A tyrosine on a strand flanked by helices is the landmark of this site. The target is a response regulator from Pleurocapsales containing a CheY-like receiver domain and an HD-GYP domain, and the sequence used may cover just one domain. The binder is a nanobody, numbered sequentially rather than by an antibody scheme. Nothing was tested at the bench: all structures and effects on binding came from computation.

Target: MDLNGFVDRFEASVEKTPLVLAVDGDEDNLLLVKYVVEQFNCTLLRATSSREALSLARENPPDLIVLEMVLPKLDGFELVRLLKNNGLTARIPLIAVTQLALPREREKILNVGCDAYLSKPYLFEDLEAILSRYLDRLPAMAVAAEAEERMCLLPE

Starting nanobody: QVQLVESGGGVVQPGRSLRLSCAASGSLSGLNTIGWYRQAPGKQRELVASIIVSTSETNYADSVKGRFTISRDNSKNTMYLQMNSLKPEDTAVYYCYAKVLVPPSPNLFYLYDYWGQGTQVTVSS

Structure prediction before any mutation:
């Protein structure tokens, strides 16, 4: 294999781009996630249902999944269980970003297998913290963009 | 940080009992789940038993139900695994584990995993 090709070097650089799967039945919530993820030089896959999310995650395993727990038909708890029981997806960090805001609901979400929990409404800084923590291969500029007390929906 | 130290392992004959202990220290205020995993030679680490701290709900692997009992003593930050009717297939390194909930902001919570060094249990005839 010749590794000295110009195209090969560019593709190797681009292959460091993290892949994020966002799962939410509400397209407006997905737009908010898209806005934040793109600032981190990440590729976003979007799903509006658990079944779509399973298909995408199996076909193109992401580096991080952020999911709303309230989803049509197959709910987010079942989605997490299915992801954790499949060897292709079991190790992917699962972050609940959800309207379920009660402490008992948070407890259930974490106990079903989510690695972190963010309740809605949320500040952009909280979602940025998730990306930085779980995608530590992000550009130094994104890391140096400190958590200045930004209002939600107020990009730089 | 959380530190977990197991004790109580050893060599026993089939049908006998052992009691494992796990002493926890450090920042325990967010303790969410505690339990035991085991790893036999050549096998993946598997859940043996766990307790959800807030509800005291216990969970057991099918292979140990009715023989093993998990318990805790909050006053000493110590967890126990009582292992009765031991079988050769229970031979493994047993690990204490904990999941700790850390809230870096009001809406954001992370779960951190902590593991002990393990204690050997050998059941041989």
């Amino acid at each position: 294999m010749d590794l000295n090709g110009f195209v090969d070097r560019f593709e190797a650089s681009v292959e460091k781009t993290p892949l994020v799967l966002a799962v939410d039945g509400d397209e407006d919530n997905l737009l908010l996630v898209k806005y934040v993820v793109e600032q981190f030089n990440c590729t976003l896959l979007r799903a509006t249902s658990s079944r779509e999310a399973l298909s995408l995650a199996r076909e193109n395993p992401p580096d991080l999944i952020v999911l709303e727990m309230v989803l049509p038909k197959l709910d987010g708890f079942e989605l997490v269980r299915l992801l954790k029981n499949n060897g292709l997806t079991a190790r992917i960090p699962l972050i609940a970003v959800t309207q379920l805001a009660l402490p008992r609901e948070r407890e259930k979400i974490l106990n079903v297998g989510c690695d972190a929990y963010l309740s809605k409404p949320y500040l952009f800084e909280d979602l940025e913290a998730i990306l930085s923590r779980y995608l530590d291969r992000l550009p130094a500029m994104a890391v140096a963009a400190e958590a200045e007390e930004r209002m939600c929906l107020l990009p730089e | 940080q959380v530190q977990l130290v197991e004790s109580g392992g050893g060599v026993v004959q089939p049908g006998r009992s052992l009691r494992l202990s796990c002493a926890a220290s450090g920042s325990l205020s967010g303790l969410n789940t505690i339990g035991w995993y085991r790893q036999a030679p050549g096998k993946q680490r598997e859940l043996v038993a766990s307790i959800i701290v807030s509800t005291s709900e216990t969970n057991y692997a099918d292979s140990v139900k009715g023989r093993f009992t998990i318990s805790r003593d909050n006053s000493k930050n110590t967890m126990y695994l009582q292992m009765n009717s031991l079988k050769p297939e229970d031979t493994a390194v047993y690990y204490c584990y904990a999941k700790v909930l850390v809230p870096p902001s009001p809406n954001l919570f992370y779960l951190y995993d902590y593991w002990g060094q393990g204690t050997q249990v050998t059941v041989s005839s």

In the starting model, the binder's CDR3 paired backbone to backbone with the target's D115, Y117 (the landmark tyrosine) and S119, while CDR2 met the helix carrying the target's E107 and N111. Each mutant was built on and compared with the template, the best design up to that point. All changes were in the binder.

## L108M and Y112W

L108M and Y112W, both in CDR3, together appeared detrimental to predicted binding. L108 had nestled against the target's L118, D126 and I130, and Y112 had packed and hydrogen-bonded with the target's R133. The mutant could not be placed reliably on the target, so its contacts were unknown, and neither change could be blamed alone.

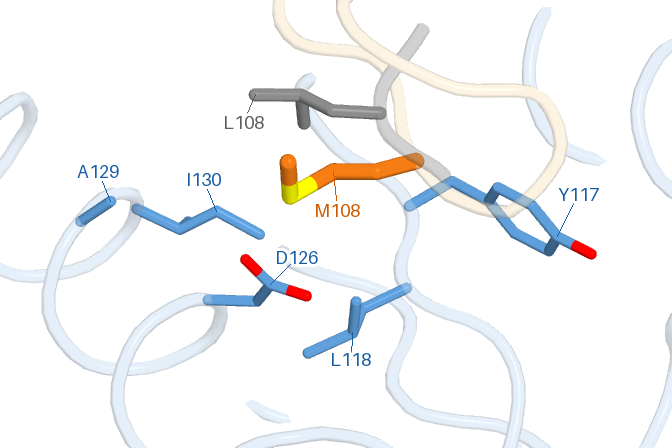
L108M beside the target's L118, D126 and I130, with the old side chain gray, the new one orange and target residues blue. Throughout, dashed lines are the polar contacts of just the one model drawn; the text counts only contacts that most of the models share.

## S54Y

Once S54Y was introduced in CDR2, the nanobody became a weaker binder in the model. The serine had hydrogen-bonded to the target's E107, whereas the tyrosine found no stable contact. Its hydroxyl, at the far end of a bulky ring, probably could not stand in for the serine's.

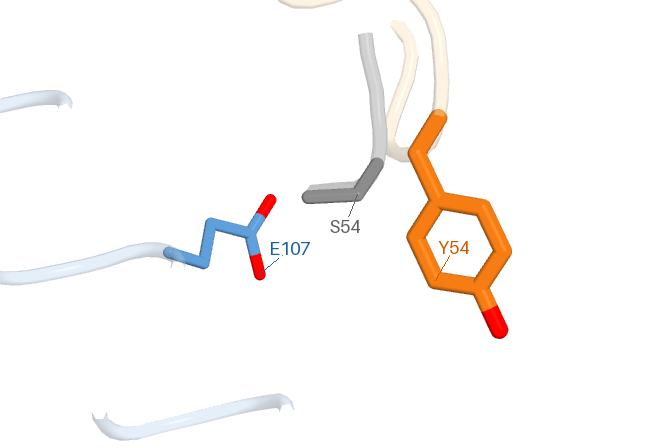
S54Y near the target's E107.

## Y112Q

The computed verdict on Y112Q, in CDR3, was improved binding. Glutamine gave up the ring's packing on the target's R133 but kept a hydrogen bond to it. The binder's N32 and S54 gained hydrogen bonds to the target's N111, and the binder's N107 gained one to the backbone of the target's S119, although Y110 lost touch with the target's Y134. A slimmer side chain may have let the binder settle differently. This mutant became the template.

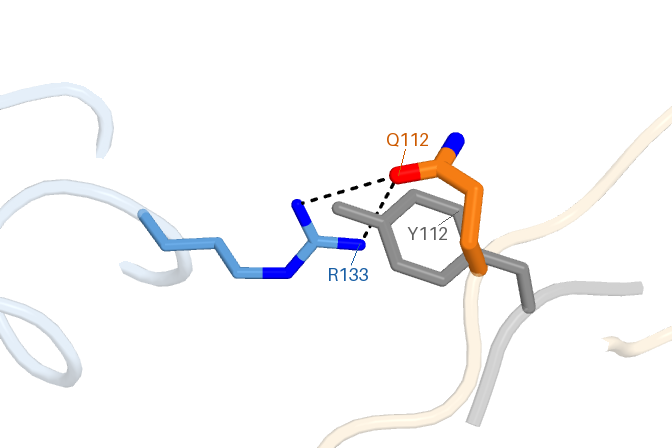
Y112Q beside the target's R133.

## Y110W

Y110W, in CDR3, appeared beneficial to predicted binding. The tyrosine had rested on the target's A116 and R133, and tryptophan kept both while reaching A129 as well. The broader ring likely covered more of the surface between strand and helix, outweighing some lost hydrogen bonding between the binder's N107 and the target's S119. The change was carried forward.

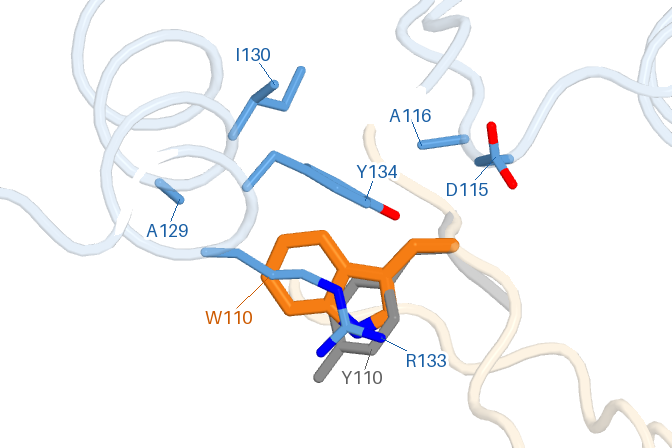
Y110W among the target's A116, A129 and R133.

## N32A

With N32A in CDR1, the nanobody was predicted to bind more weakly. The asparagine had hydrogen-bonded to the target's N111, which alanine's methyl group cannot do. The binder's S54 lost its bond to N111 too, suggesting that these polar contacts supported one another.

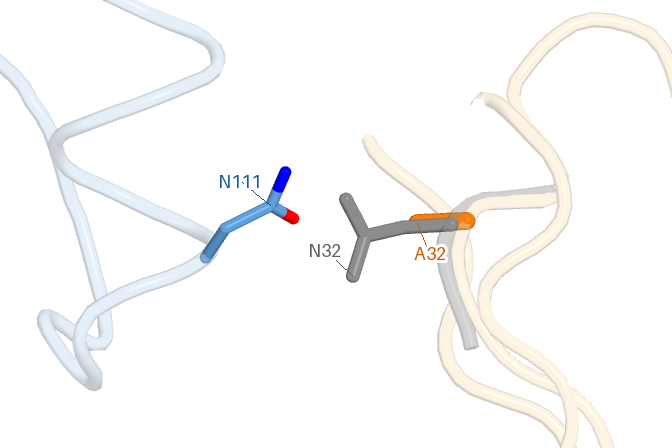
N32A near the target's N111.

## I52Q and F109G

For I52Q in CDR2 combined with F109G in CDR3, the modelled verdict was improved binding. Isoleucine had only packed against the target's N111, while glutamine also hydrogen-bonded to its side chain and backbone. Glycine gave up the phenylalanine's packing on the target's R106 and Y117 but preserved the backbone pairing with Y117.

Nearby, the binder's L101 now reached Y117, its P106 backbone bonded to the target's R106, and its N107 packed on the target's S119. S54 lost its bond to the target's E107. This mutant alone could not apportion the credit, and both changes entered the template.

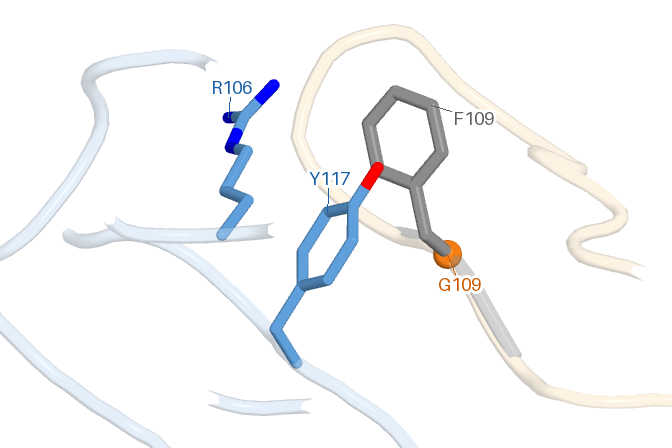
F109G beside the target's R106 and Y117.

## L111Y

L111Y, in CDR3, appeared severely detrimental to predicted binding. Like the leucine, tyrosine packed on the target's L110 and kept a backbone hydrogen bond to R133, but the backbone pairing with the target's D115 disappeared. So did the bonds from the binder's N32 and Q52 to the target's N111. The larger ring may have pried both regions loose.

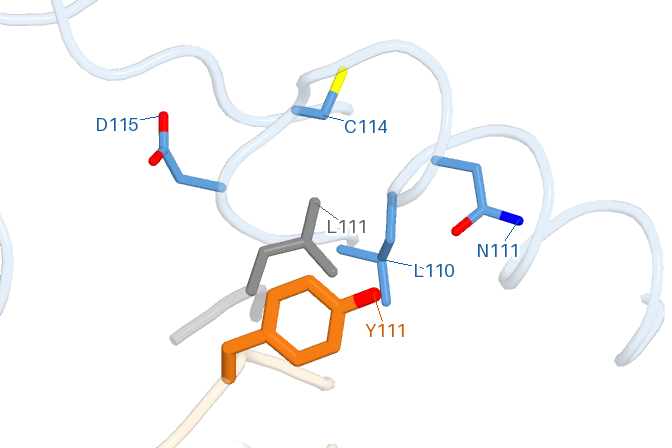
L111Y among the target's L110, N111 and D115.

## S54G and S105D

Once S54G in CDR2 and S105D in CDR3 were introduced, the nanobody became a weaker binder by prediction. Glycine lacked the hydroxyl that had bonded to the target's N111 and merely grazed the surface. Aspartate replaced a hydrogen bond to the target's D126 with a like charge beside it. The binder's N107 also traded its bond to the backbone of the target's P121 for one to the target's R106. Either change could have caused the decline.

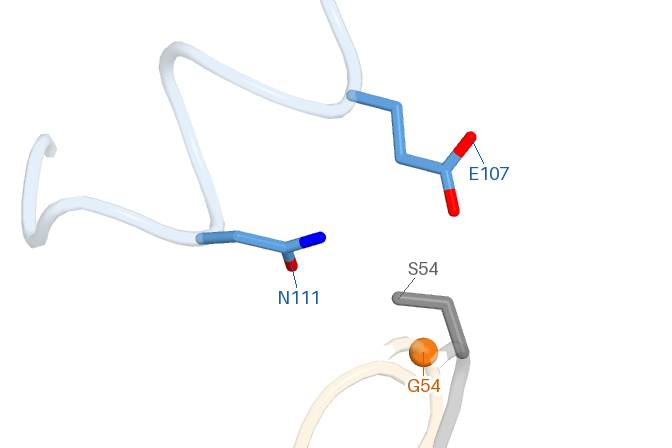
S54G near the target's E107 and N111.

## L101V

The computed verdict on L101V, in CDR3, was essentially unchanged binding. Valine still packed on the target's L110 but no longer reached Y117, and the binder's N107 stopped packing on the target's S119. Those contacts apparently mattered little by themselves. The template kept its leucine.

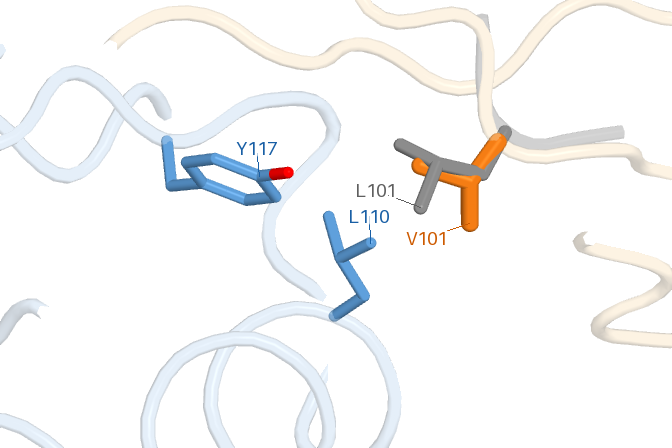
L101V with the target's L110 and Y117.

## N32D

N32D, in CDR1, appeared detrimental to binding in the model. Despite its similar shape, aspartate lost the hydrogen bond to the target's N111 and only brushed that residue and L110. The binder's Q52 also let go of the N111 backbone. Like alanine, aspartate has no side-chain donor, so the asparagine's amide was probably what counted.

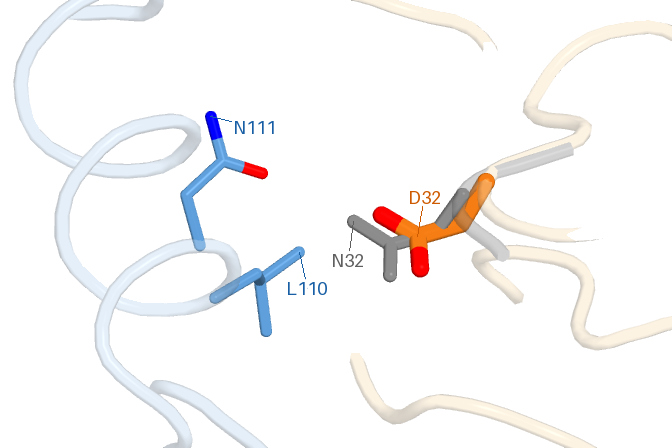
N32D near the target's L110 and N111.

## L108R

Once L108R was introduced in CDR3, the nanobody became a much weaker predicted binder. Arginine retained the leucine's packing on the target's L118, D126 and I130 and even formed a salt bridge with D126. However, the binder's S105 lost its bond to D126, and its N107 lost packing on the target's S119 and the bond to P121. A long, charged side chain in this largely hydrophobic spot probably displaced its neighbors.

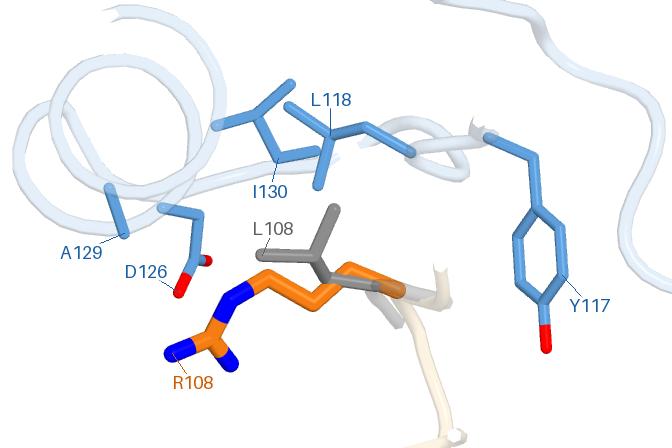
L108R among the target's L118, D126 and I130.

## S54K

The modelled verdict on S54K, in CDR2, was reduced binding. Lysine exchanged the serine's hydrogen bond to the target's N111 for packing and a salt bridge with the target's E107. Exposed salt bridges often bring little, because water competes for both charges. Together with the tyrosine result, this suggested that a small polar residue fitted best.

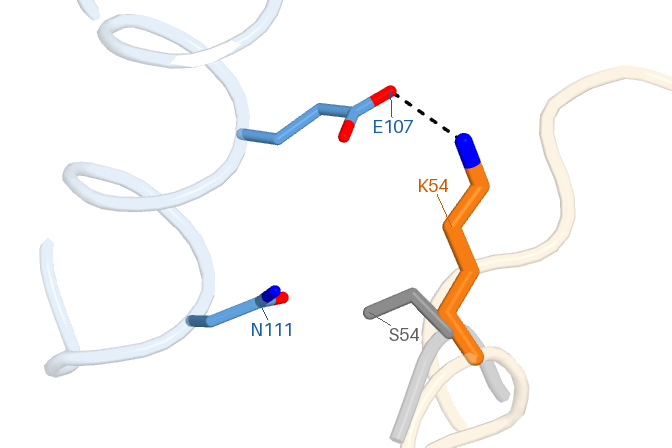
S54K with the target's E107 and N111.

## T55K and G109D

T55K in CDR2 and G109D in CDR3 together appeared strongly detrimental to predicted binding. Lysine, like threonine, hardly met the target's N111. Aspartate kept the backbone pairing with the target's Y117 and added a salt bridge to the target's R106. Yet the binder's L101 left Y117, N32 lost its bond to N111, and Q52 lost its bond to the N111 backbone. These losses may explain the drop, but could not be traced to either change.

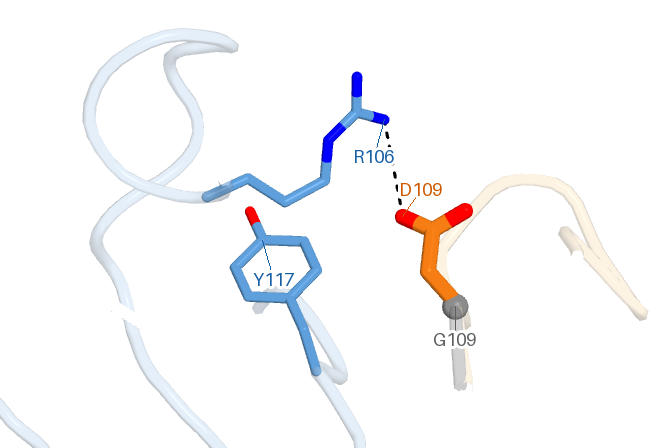
G109D beside the target's R106 and Y117.

## Q112D

With Q112D in CDR3, the nanobody was computed to be neither a tighter nor a weaker binder. The hydrogen bond to the target's R133 became a salt bridge, so a compact polar partner seemed sufficient, charged or not. Glutamine stayed in the template.

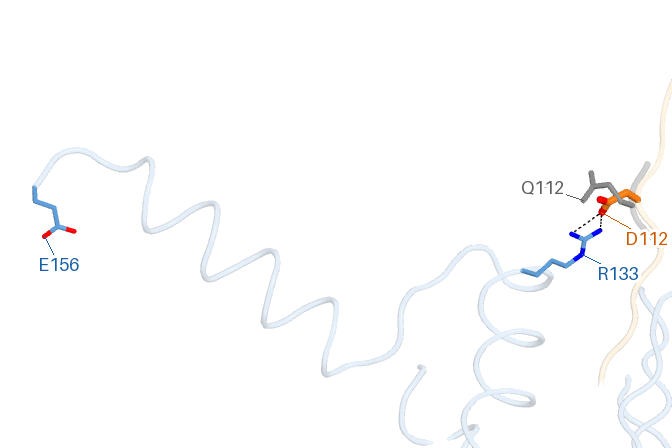
Q112D beside the target's R133.

## N107L

The predicted verdict on N107L, in CDR3, was little change in binding. Leucine kept the backbone pairing and packing with the target's S119 but lost the hydrogen bond to the P121 backbone, while the binder's W110 gained contact with the target's Y134. The main chain likely did much of the work here. The change was not adopted.

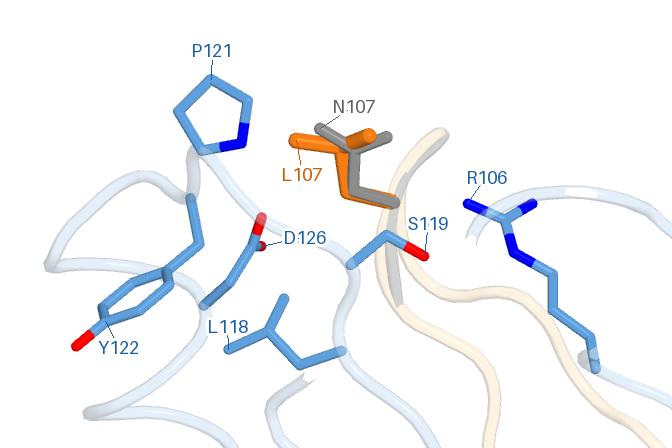
N107L near the target's S119 and P121.

## G109F

G109F, which restored the original CDR3 residue, appeared detrimental to predicted binding. The ring again packed on the target's R106 and Y117, the backbone pairing held, and the binder's S54 regained its bond to the target's E107. But the binder's L101, P106 and N107 lost the contacts that had arrived with glycine. With Q52 held constant, this showed that glycine itself helped in the model, perhaps by letting the loop lie closer. The separate contribution of I52Q remained unknown.

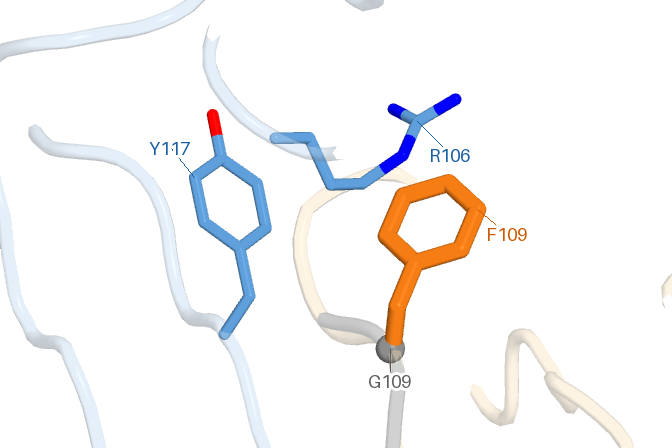
G109F beside the target's R106 and Y117.

## What this target wants

The best design carried I52Q, F109G, Y110W and Y112Q. It had a confidently modelled interface and was predicted to bind far better than the starting nanobody.

Final nanobody: QVQLVESGGGVVQPGRSLRLSCAASGSLSGLNTIGWYRQAPGKQRELVASIQVSTSETNYADSVKGRFTISRDNSKNTMYLQMNSLKPEDTAVYYCYAKVLVPPSPNLGWLQDYWGQGTQVTVSS

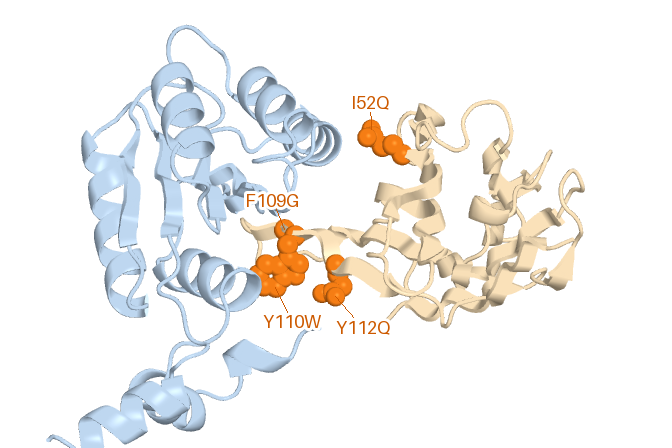
The final complex, with the target pale blue, the binder pale orange and side chains that differ from the start as orange spheres.

The predictions favored a CDR3 whose backbone at positions 107, 109 and 111 paired with the target's S119, Y117 and D115. Along that stretch of the binder, they favored leucine at 108 and 111, glycine at 109, a broad tryptophan at 110, and a compact polar residue at 112 facing the target's R133. Binder position 101 tolerated leucine or valine, and 107 tolerated asparagine or leucine. Around the target's N111, the favored arrangement was a set of neutral hydrogen-bonding side chains: the binder's N32, Q52 and S54.

The predictions argued against large side chains at binder positions 54, 109 and 111, removal of the amide at 32, and arginine at 108. An acid at 105, beside the target's D126, was also suspect, though never tried alone. No mutant with a new salt bridge improved predicted binding, so preserving the backbone pairing and the hydrogen bonds around the target's N111 looked more valuable than matching surface charges.